# Redesigning a nanobody against 2-hydroxychromene-2-carboxylate isomerase

The starting design was a 122-residue nanobody set against a patch of helices and loops on a bacterial 2-hydroxychromene-2-carboxylate isomerase. All structures and binding effects here were computed, not measured. Numbering runs sequentially along each chain, not by an antibody scheme.

Target: MAGTIELYFDVVSPYSYFACTQIEALAERAGGTVDWRPFLLGGVMKATGNQPPAMLPARGRYLGKDLQRWAKRYGVPFGMPSSFPARTITAQRMLVAAREQDPASVPGLALAFFRAHWGEDRPVDDPATLNAIADEAGHDGAALLEAAGTDPIKQKLRALTDEAVERGAFGAPTMYVGDEMFFGNDRLDFVEEALRAR

Starting nanobody: QVQLQESGGGLVQAGGSLRLSCAKSGRDSGIFAMGWFRQAPGKEREFVAAIQVSGKIANYADSVKGRFTILRDKGMNTAYLQMNSLEPEDTAVYYCAAEEDEDSFVWKFQFWGQGTQVTVSS

In silico complex, binder last:
């Protein structure tokens, strides 16, 4: 009876950060599990022609207020980073590398990258910084960074991104329970309902 | 260091077909996508189609959907634009372009060819 949430996420997405801080506890209380699927939000936006809300001035101003509300509600550290949007492709590739080795290790590493970026304003586009964050999270950061530069890992991140687009994703976070698609951390109640119904 | 060369342009009657080719040469710099743009006399250059390196994802301008198909060879050394049901409004110089930035949120297309003329007569 265990259902699975397929979670597509990118460290560049603040709403992915918020969802990722909640989703394991949500799955556990609903009797299910989470399959963490790193993808590349930039690739999704190019493939679908969707524009990030922050690039539209009025939506960007609203976004800033909305993010503060969610951070307060969830009780998670949050501030707008010095570099936004960040270049997260290397972090996402390291997450794919971790996923290939041990899928159970992905939540801890992903949350470490998210907290470093959104909570601590660390430069997640810098390989030395990513190495350090992964080490702090109990991984071999150098090995993950080396794997992230290999063609198989690059191709796997691309495949996950293409898969999400083919399934109808247009942003992050995108979650599936079976064939049911949910977008945004503000839909987690519906994700939980869908998971309980399995 | 990435060089793009278009071919296959020419004169065709309305309702006809053409296939454009774009050969990529120079350094293999990890090109993520190849695409086609066009520019009619007195108009701004406009997007026509793009195909990503996987071959699974292609994007089209609304004005060409159902009539044009973008294709690529294995390894993304050549991209093709199959143009069917051509109309006089399709008359333009067609440019090949290449994108190297997988991580960006919008298409930027850093590399461009010289263009090939397509003329559709009524």
């Amino acid at each position: 009876m265990a259902g699975t949430i397929e979670l597509y996420f990118d460290v560049v997405s603040p709403y992915s950060y918020f969802a990722c801080t909640q989703i394991e506890a949500l799955a556990e209380r609903a009797g299910g599990t989470v399959d963490w699927r790193p993808f590349l939000l930039g690739g999704v936006m190019k493939a679908t022609g969707n524009q990030p809300p922050a690039m539209l001035p009025a939506r960007g101003r609203y976004l800033g207020k909305d993010l503060q509300r969610w951070a307060k509600r969830y009780g998670v550290p949050f501030g707008m980073p010095s570099s936004f949007p960040a270049r997260t492709i290397t972090a996402q590739r390291m997450l794919v590398a971790a996923r290939e080795q041990d899928p159970a290790s992905v939540p801890g590493l992903a949350l470490a990258f998210f907290r470093a970026h959104w909570g601590e304003d660390r430069p997640v586009d810098d390989p030395a910084t990513l190495n350090a964050i992964a080490d702090e999270a109990g991984h071999d950061g150098a090995a993950l960074l080396e794997a992230a530069g290999t063609d198989p890992i690059k191709q796997k991140l691309r495949a996950l991104t293409d898969e999400a687009v083919e399934r109808g994703a247009f942003g992050a976070p995108t979650m599936y329970v079976g064939d049911e698609m949910f977008f945004g951390n503000d839909r987690l109640d519906f994700v939980e309902e869908a998971l309980r119904a399995r | 260091q990435v060089q793009l060369q278009e071919s296959g342009g020419g004169l065709v009657q309305a309702g006809g077909s053409l296939r454009l080719s774009c050969a990529k040469s120079g350094r293999d710099s990890g090109i993520f996508a190849m695409g086609w743009f066009r520019q009619a006399p007195g108009k701004e250059r406009e997007f026509v189609a793009a195909i990503q390196v996987s071959g699974k994802i292609a994007n089209y301008a609304d004005s060409v959907k159902g009539r044009f198909t973008i294709l690529r060879d294995k390894g993304m050394n050549t991209a093709y634009l199959q143009m069917n049901s051509l109309e006089p409004e399709d008359t333009a110089v067609y440019y090949c372009a290449a994108e190297e930035d997988e991580d960006s949120f919008v298409w930027k297309f850093q590399f461009w060819g010289q263009g090939t003329q397509v003329t559709v007569s009524s």

The nanobody's CDR3 loop brought the acidic D101, E102 and D103 up to the target's R87, R93 and R158, and laid F105 on a largely nonpolar surface. CDR2 rested against the target's A47 and the helix bearing D162 and V165. The target's K46 met both CDR1 and CDR3.

Each round made replacements in the nanobody and compared the result with the working design, the best up to that point.

## Round 1: S29F + I57F

S29 in CDR1 had no stable contact, while I57 in CDR2 lay against the target's A47, D162 and V165. In the prediction, the pair appeared to compromise binding and was dropped. F29 found no partner. F57 extended its reach to the target's E166, but the binder's S54 and N59 lost hydrogen bonds to D162 and A47, so a CDR2 shift may have been the cost.

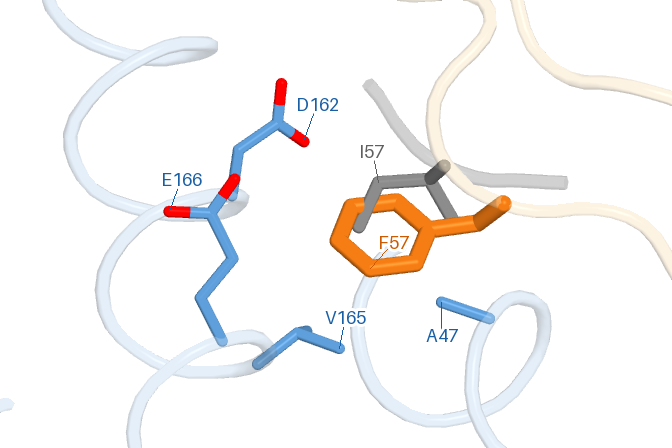
I57F beside target A47, D162, V165 and E166, with the old side chain gray, the new one orange and target residues blue. The close-ups each come from a single predicted structure, whose polar contacts are dashed; a bond that most other predictions lack is treated as absent in the text.

## Round 2: I31D

I31 in CDR1 made no lasting contact with the target. The variant was a looser predicted binder than the working design. D31 formed salt bridges with the target's R93 and R158, but the binder's F32 and D101 lost contacts with K46. Those arginines already paired with the binder's E102, so the extra acid may have added little here while disturbing its neighbors.

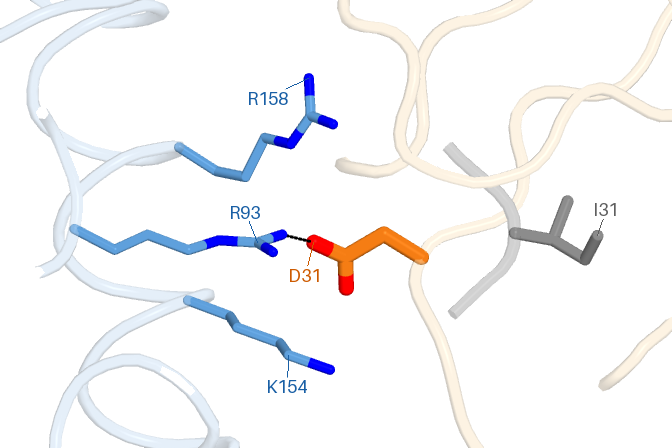
I31D near target R93, K154 and R158, with the old binder overlaid on the new pose.

## Round 3: E102R + D103N

In CDR3, E102 paired with the target's R93 and R158, while D103 paired with R87 and hydrogen-bonded to the backbone of T88 and I89. Replacing both made predicted binding much weaker. No reliable pose emerged. Reversing one negative charge and removing another probably suited this arginine-rich surface poorly.

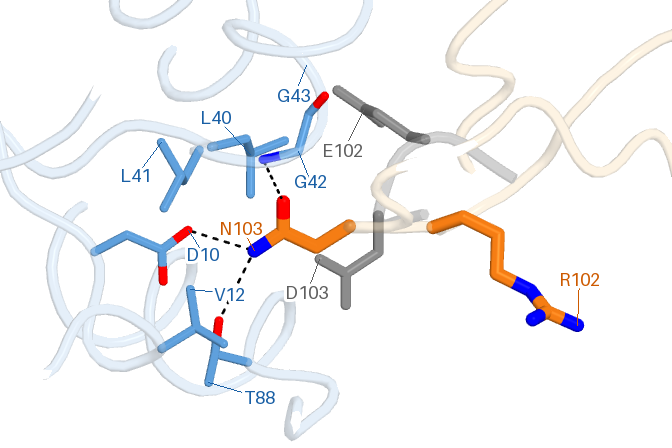
E102R and D103N with target D10, V12, L40, L41, G42, G43 and T88.

## Round 4: N59L + S104V

N59 in CDR2 hydrogen-bonded to the backbone of the target's A47, and the backbone of S104 in CDR3 bonded to K46. The computed effect was strongly unfavorable. The complex could not be placed with confidence. Leucine has no side-chain hydrogen bonds to offer, and branched valine might strain the loop, but either could have been responsible.

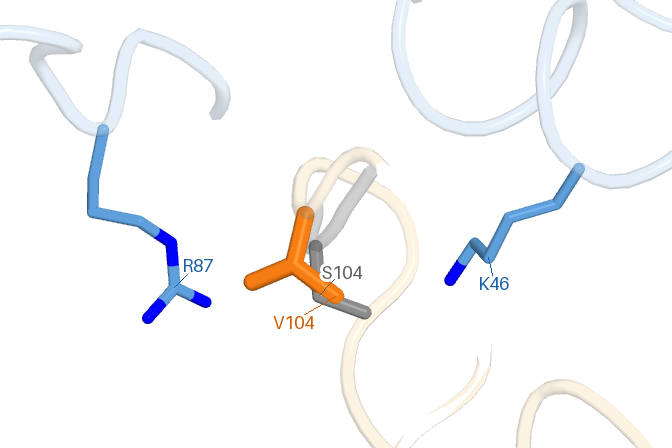
S104V with target K46 and R87.

## Round 5: F32L + I57W + N59D + D101E

F32 in CDR1 leaned on the target's K46, I57 and N59 shared A47, and D101 in CDR3 formed a salt bridge with R87. Together, the replacements appeared to damage modelled binding severely. With all three CDRs altered and no trustworthy pose, the cause remained unclear.

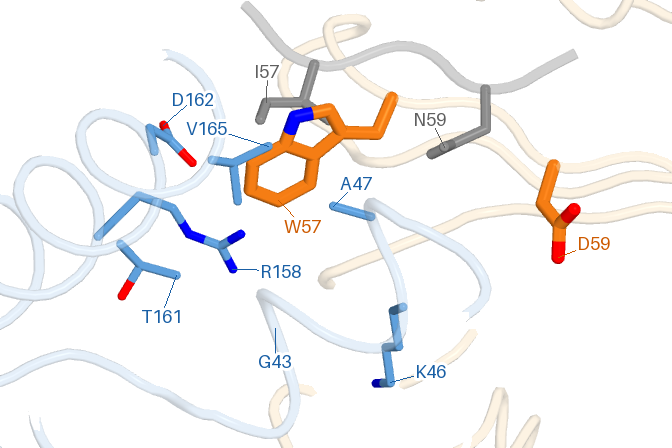
I57W and N59D among target G43, K46, A47, R158, T161, D162 and V165.

## Round 6: F32Q + I57F

This round paired the phenylalanine at 57 with a polar substitute for F32, which sat on the target's K46. The result was predicted to bind far more loosely than the working design. Q32 hydrogen-bonded to the target's R158 instead, and F57 again reached E166. The binder's W107 also lost its bond to the K46 backbone, suggesting poorer support around that lysine.

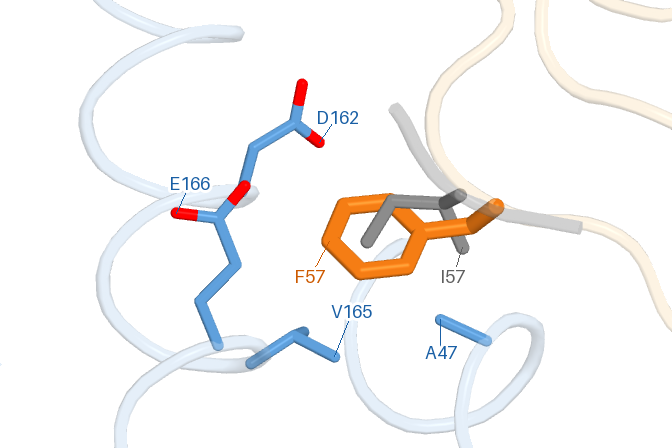
I57F with target A47, D162, V165 and E166.

## Round 7: D101N

D101 held the target's R87 through its charge and K46 through its backbone. Asparagine made predicted binding weaker. The backbone bond survived, but the salt bridge went, and neighboring D103 lost its hydrogen bonds to the target's T88 and I89. Because the two side chains are so similar in shape, the charge was probably what helped seat the loop.

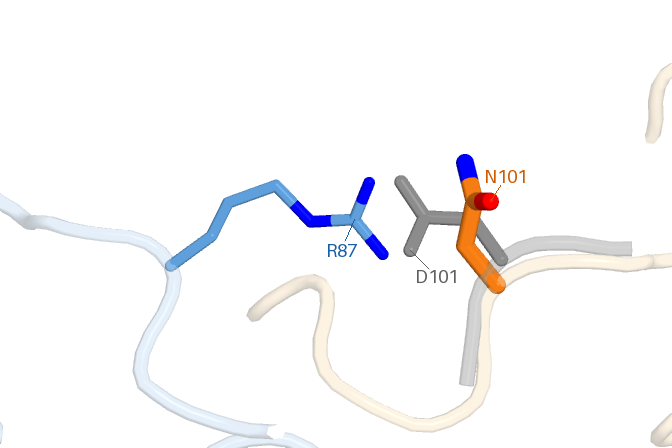
D101N beside target R87.

## Round 8: K56R

K56 in CDR2 only grazed the target's E166. The computed effect of arginine was favorable, and K56R entered the working design. R56 lay against the target's D162 and formed a salt bridge with E166. Its longer reach and broad charged tip likely suited this acidic helix face better than lysine did.

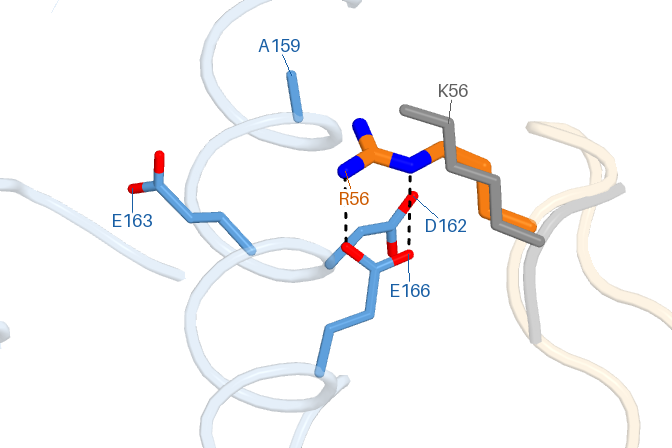
K56R with target A159, D162, E163 and E166.

## Round 9: F32R + D103Q

F32 covered the target's K46, and D103 bonded to the backbone of T88 and I89. The pair appeared to undermine predicted binding badly. No dependable pose was found. Adding a positive charge and removing a negative one beside a basic surface is a plausible explanation.

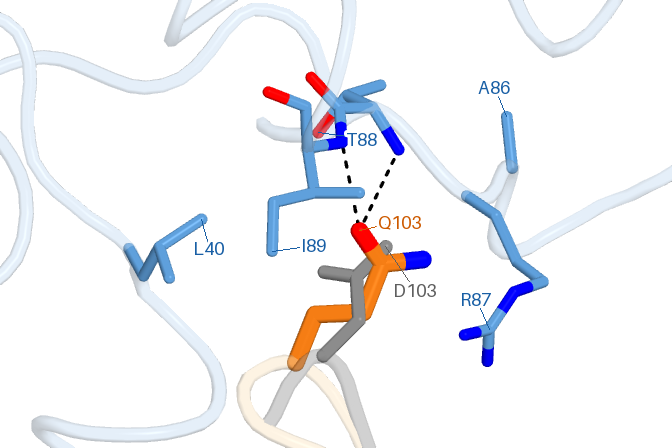
D103Q with target L40, A86, R87, T88 and I89.

## Round 10: R56N + S104P

R56 paired with the target's E166, and the S104 backbone bonded to K46. This variant was expected to be a much looser binder than the working design. Its pose was uncertain, but asparagine cannot form a salt bridge and proline restricts the backbone, so both could have contributed.

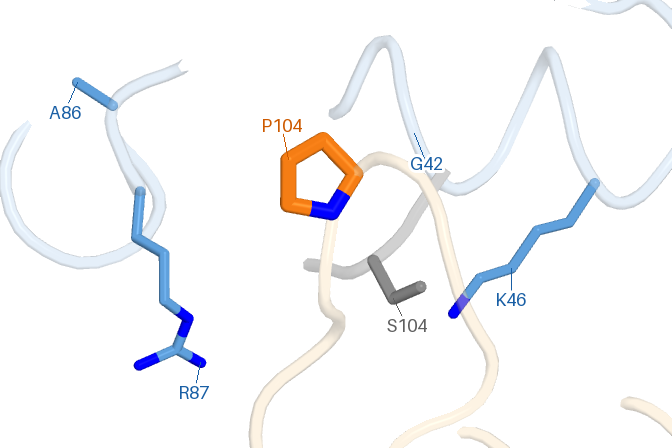
S104P with target G42, K46, A86 and R87.

## Round 11: I31D + F105M

I31 still lacked a partner, while F105 in CDR3 covered the target's V12, L41, G42, M45, P52 and P85. The combination made predicted binding stronger, and both replacements were kept.

D31 now paired with the target's K154 and R158. M105 touched a smaller area, at V12, L41 and M45. Elsewhere, the binder's E99 gained a salt bridge with K46 as F32 left it. Flexible methionine may have let the loops settle differently. However, I31D had hurt the prediction before R56 was present, and F105M was not tested alone, so neither can take the credit.

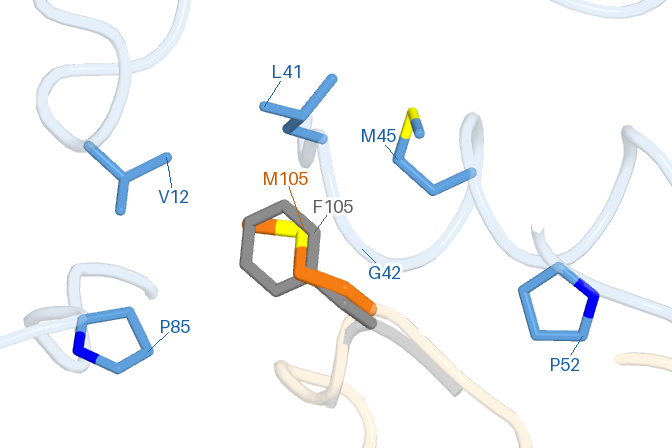
F105M with target V12, L41, G42, M45, P52 and P85.

## Round 12: Q52T + I57F + N59Q + E100T

In CDR2, Q52 bonded to the backbone of the target's G43, I57 touched D162, V165 and E166, and N59 bonded to A47. E100 in CDR3 had no regular partner. The modelled effect was favorable, and all four joined the working design.

T52 and F57 both settled on the target's A47, and the binder's E102 regained a backbone bond to K46. Q59 made only glancing contact, and T100 nothing steady. Better packing around A47 may have helped, though the earlier I57F combinations suggest that the ring's value depended on its company.

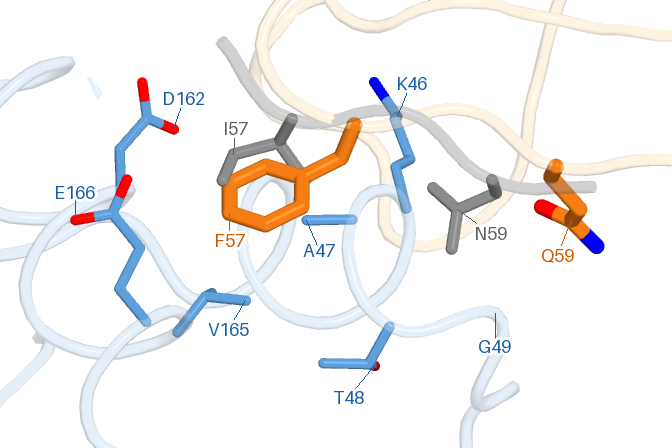
I57F and N59Q with target K46, A47, T48, G49, D162, V165 and E166.

## Round 13: T52I + V53I + Q59N + T100V

T52 rested on the target's A47 and V53 on R158, while Q59 brushed K46 and G49, and T100 was unengaged. In the prediction, the set appeared to compromise binding heavily. I52 left A47, I53 held no contact, and N59 did not recover its original hydrogen bond. The larger side chains at 52 and 53 may have displaced CDR2.

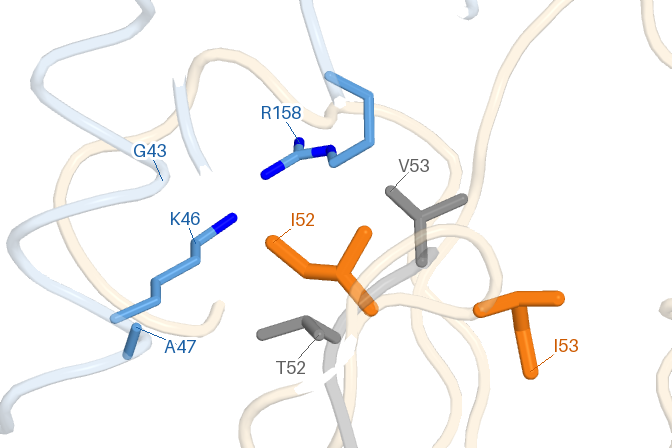
T52I and V53I with target G43, K46, A47 and R158.

## Round 14: S54T + F57H + E102D + M105I

S54 bonded to the target's D162, F57 spanned A47 and the acidic helix, E102 paired with R93 and R158, and M105 touched V12, L41 and P52. The variant was a far looser predicted binder than the working design. No convincing pose remained. Aspartate might be too short to reach the arginines, but any of these seemingly mild changes could have mattered.

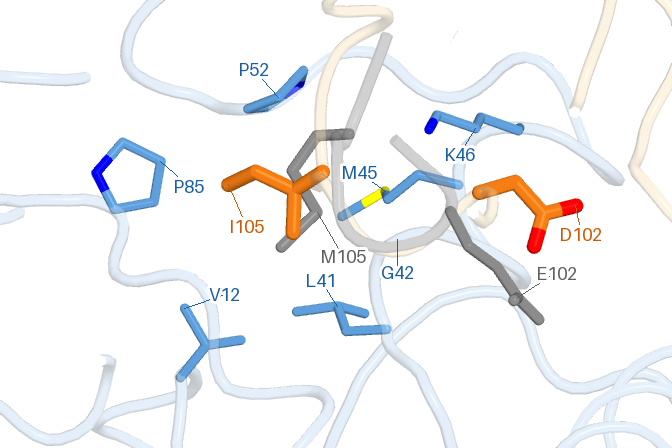
E102D and M105I with target V12, L41, G42, M45, K46, P52 and P85.

## Round 15: E102F + D103L

Besides their polar bonds, both acids lay against the target's I89. Hydrophobic replacements made computed binding much weaker. F102 still touched I89, and L103 met the target's A86, R87 and T88, but their salt bridges and hydrogen bonds were gone. Nonpolar contact apparently could not compensate.

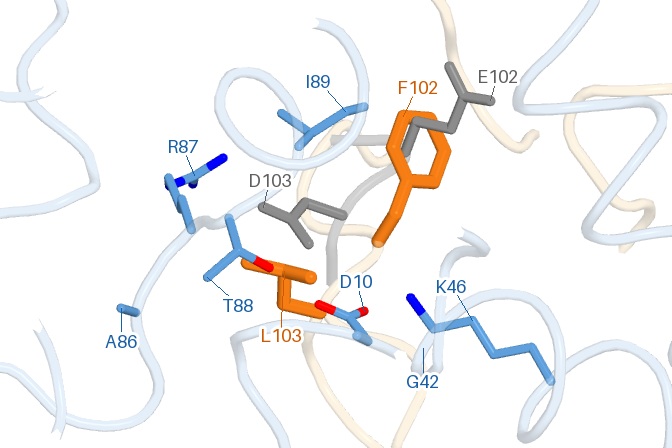
E102F and D103L with target D10, G42, K46, A86, R87, T88 and I89.

## Round 16: S54N + M105T

S54 hydrogen-bonded to the target's D162, and M105 reached V12, L41 and P52. The predicted effect was sharply unfavorable. N54 kept the bond, but the binder's T52 and V53 lost their packing. T105 touched the target's G42, M45 and P52 while missing V12 and L41. A disturbed CDR2, a poorly filled hydrophobic patch, or both could explain it.

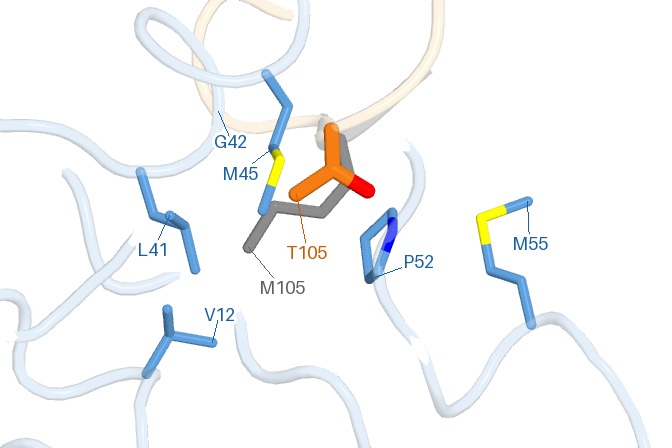
M105T with target V12, L41, G42, M45, P52 and M55.

## Round 17: S104G

S104 engaged the target's K46 through its backbone. Glycine appeared roughly neutral in the prediction and was not adopted. G104 kept that bond, suggesting that the serine side chain contributed little.

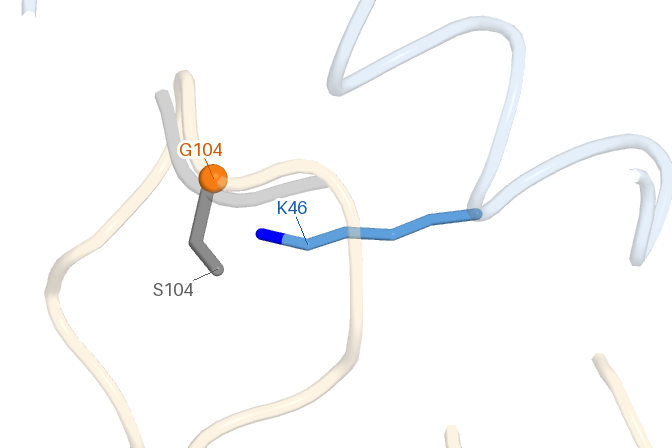
S104G beside target K46.

## Round 18: F57Y

F57 lay across the target's A47, D162, V165 and E166. The tyrosine variant was predicted to bind about as tightly as the working design, so phenylalanine stayed. Y57 kept most of the packing and added hydrogen bonds to the backbone of D162 and E166. These may only have repaid the cost of taking its hydroxyl out of water.

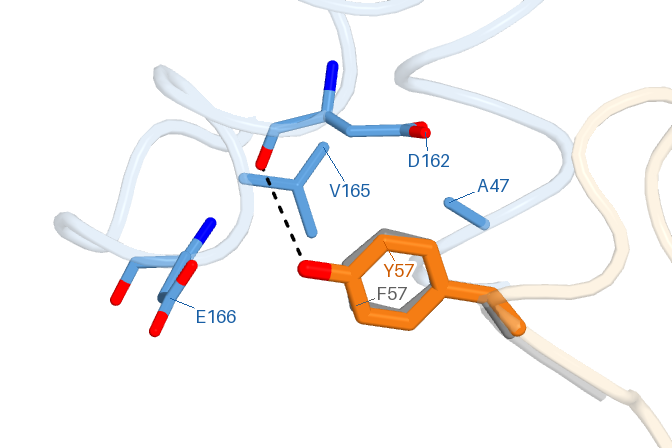
F57Y with target A47, D162, V165 and E166.

## The resulting design

The best design came from round 12 and carried I31D + Q52T + K56R + I57F + N59Q + E100T + F105M. Its interface was modelled with confidence, and its predicted binding was far stronger than at the start.

Final nanobody: QVQLQESGGGLVQAGGSLRLSCAKSGRDSGDFAMGWFRQAPGKEREFVAAITVSGRFAQYADSVKGRFTILRDKGMNTAYLQMNSLEPEDTAVYYCAAETDEDSMVWKFQFWGQGTQVTVSS

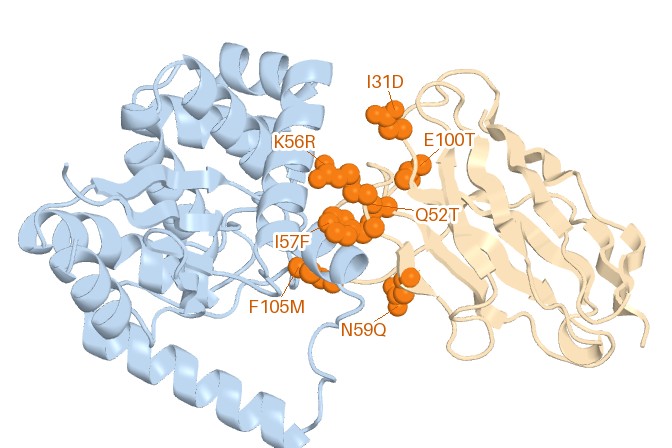
The final complex, with the target pale blue, the binder pale orange and side chains that differ from the start as orange spheres.

## What this target wants

Above all, the predictions favor matching charge to each part of the site. The binder's D101, E102 and D103 suit the target's basic R87, R93 and R158 and the backbone of T88 and I89. Every variant that altered one of these acids fared worse, though only D101N was tested alone. Across the interface, arginine at binder position 56 suits the acidic D162 and E166.

The target's K46 calls for a CDR3 that offers backbone hydrogen bonds and a nearby acid, E99. Serine or glycine serves at binder position 104, whereas valine and proline appeared only in much poorer combinations.

In CDR2, the favored arrangement is compact T52, V53 and S54, with phenylalanine or tyrosine at 57 covering the target's A47 and V165. At binder position 105, a sizeable hydrophobic side chain that reaches the target's V12 and L41 is preferred. D31, F57 and M105 earned their places only in combination and may not transfer alone.

The predictions argue against stripping charge from CDR3, adding bulk at binder positions 52 to 54, or putting a short, branched residue at 105, although the last two warnings rest on combined replacements.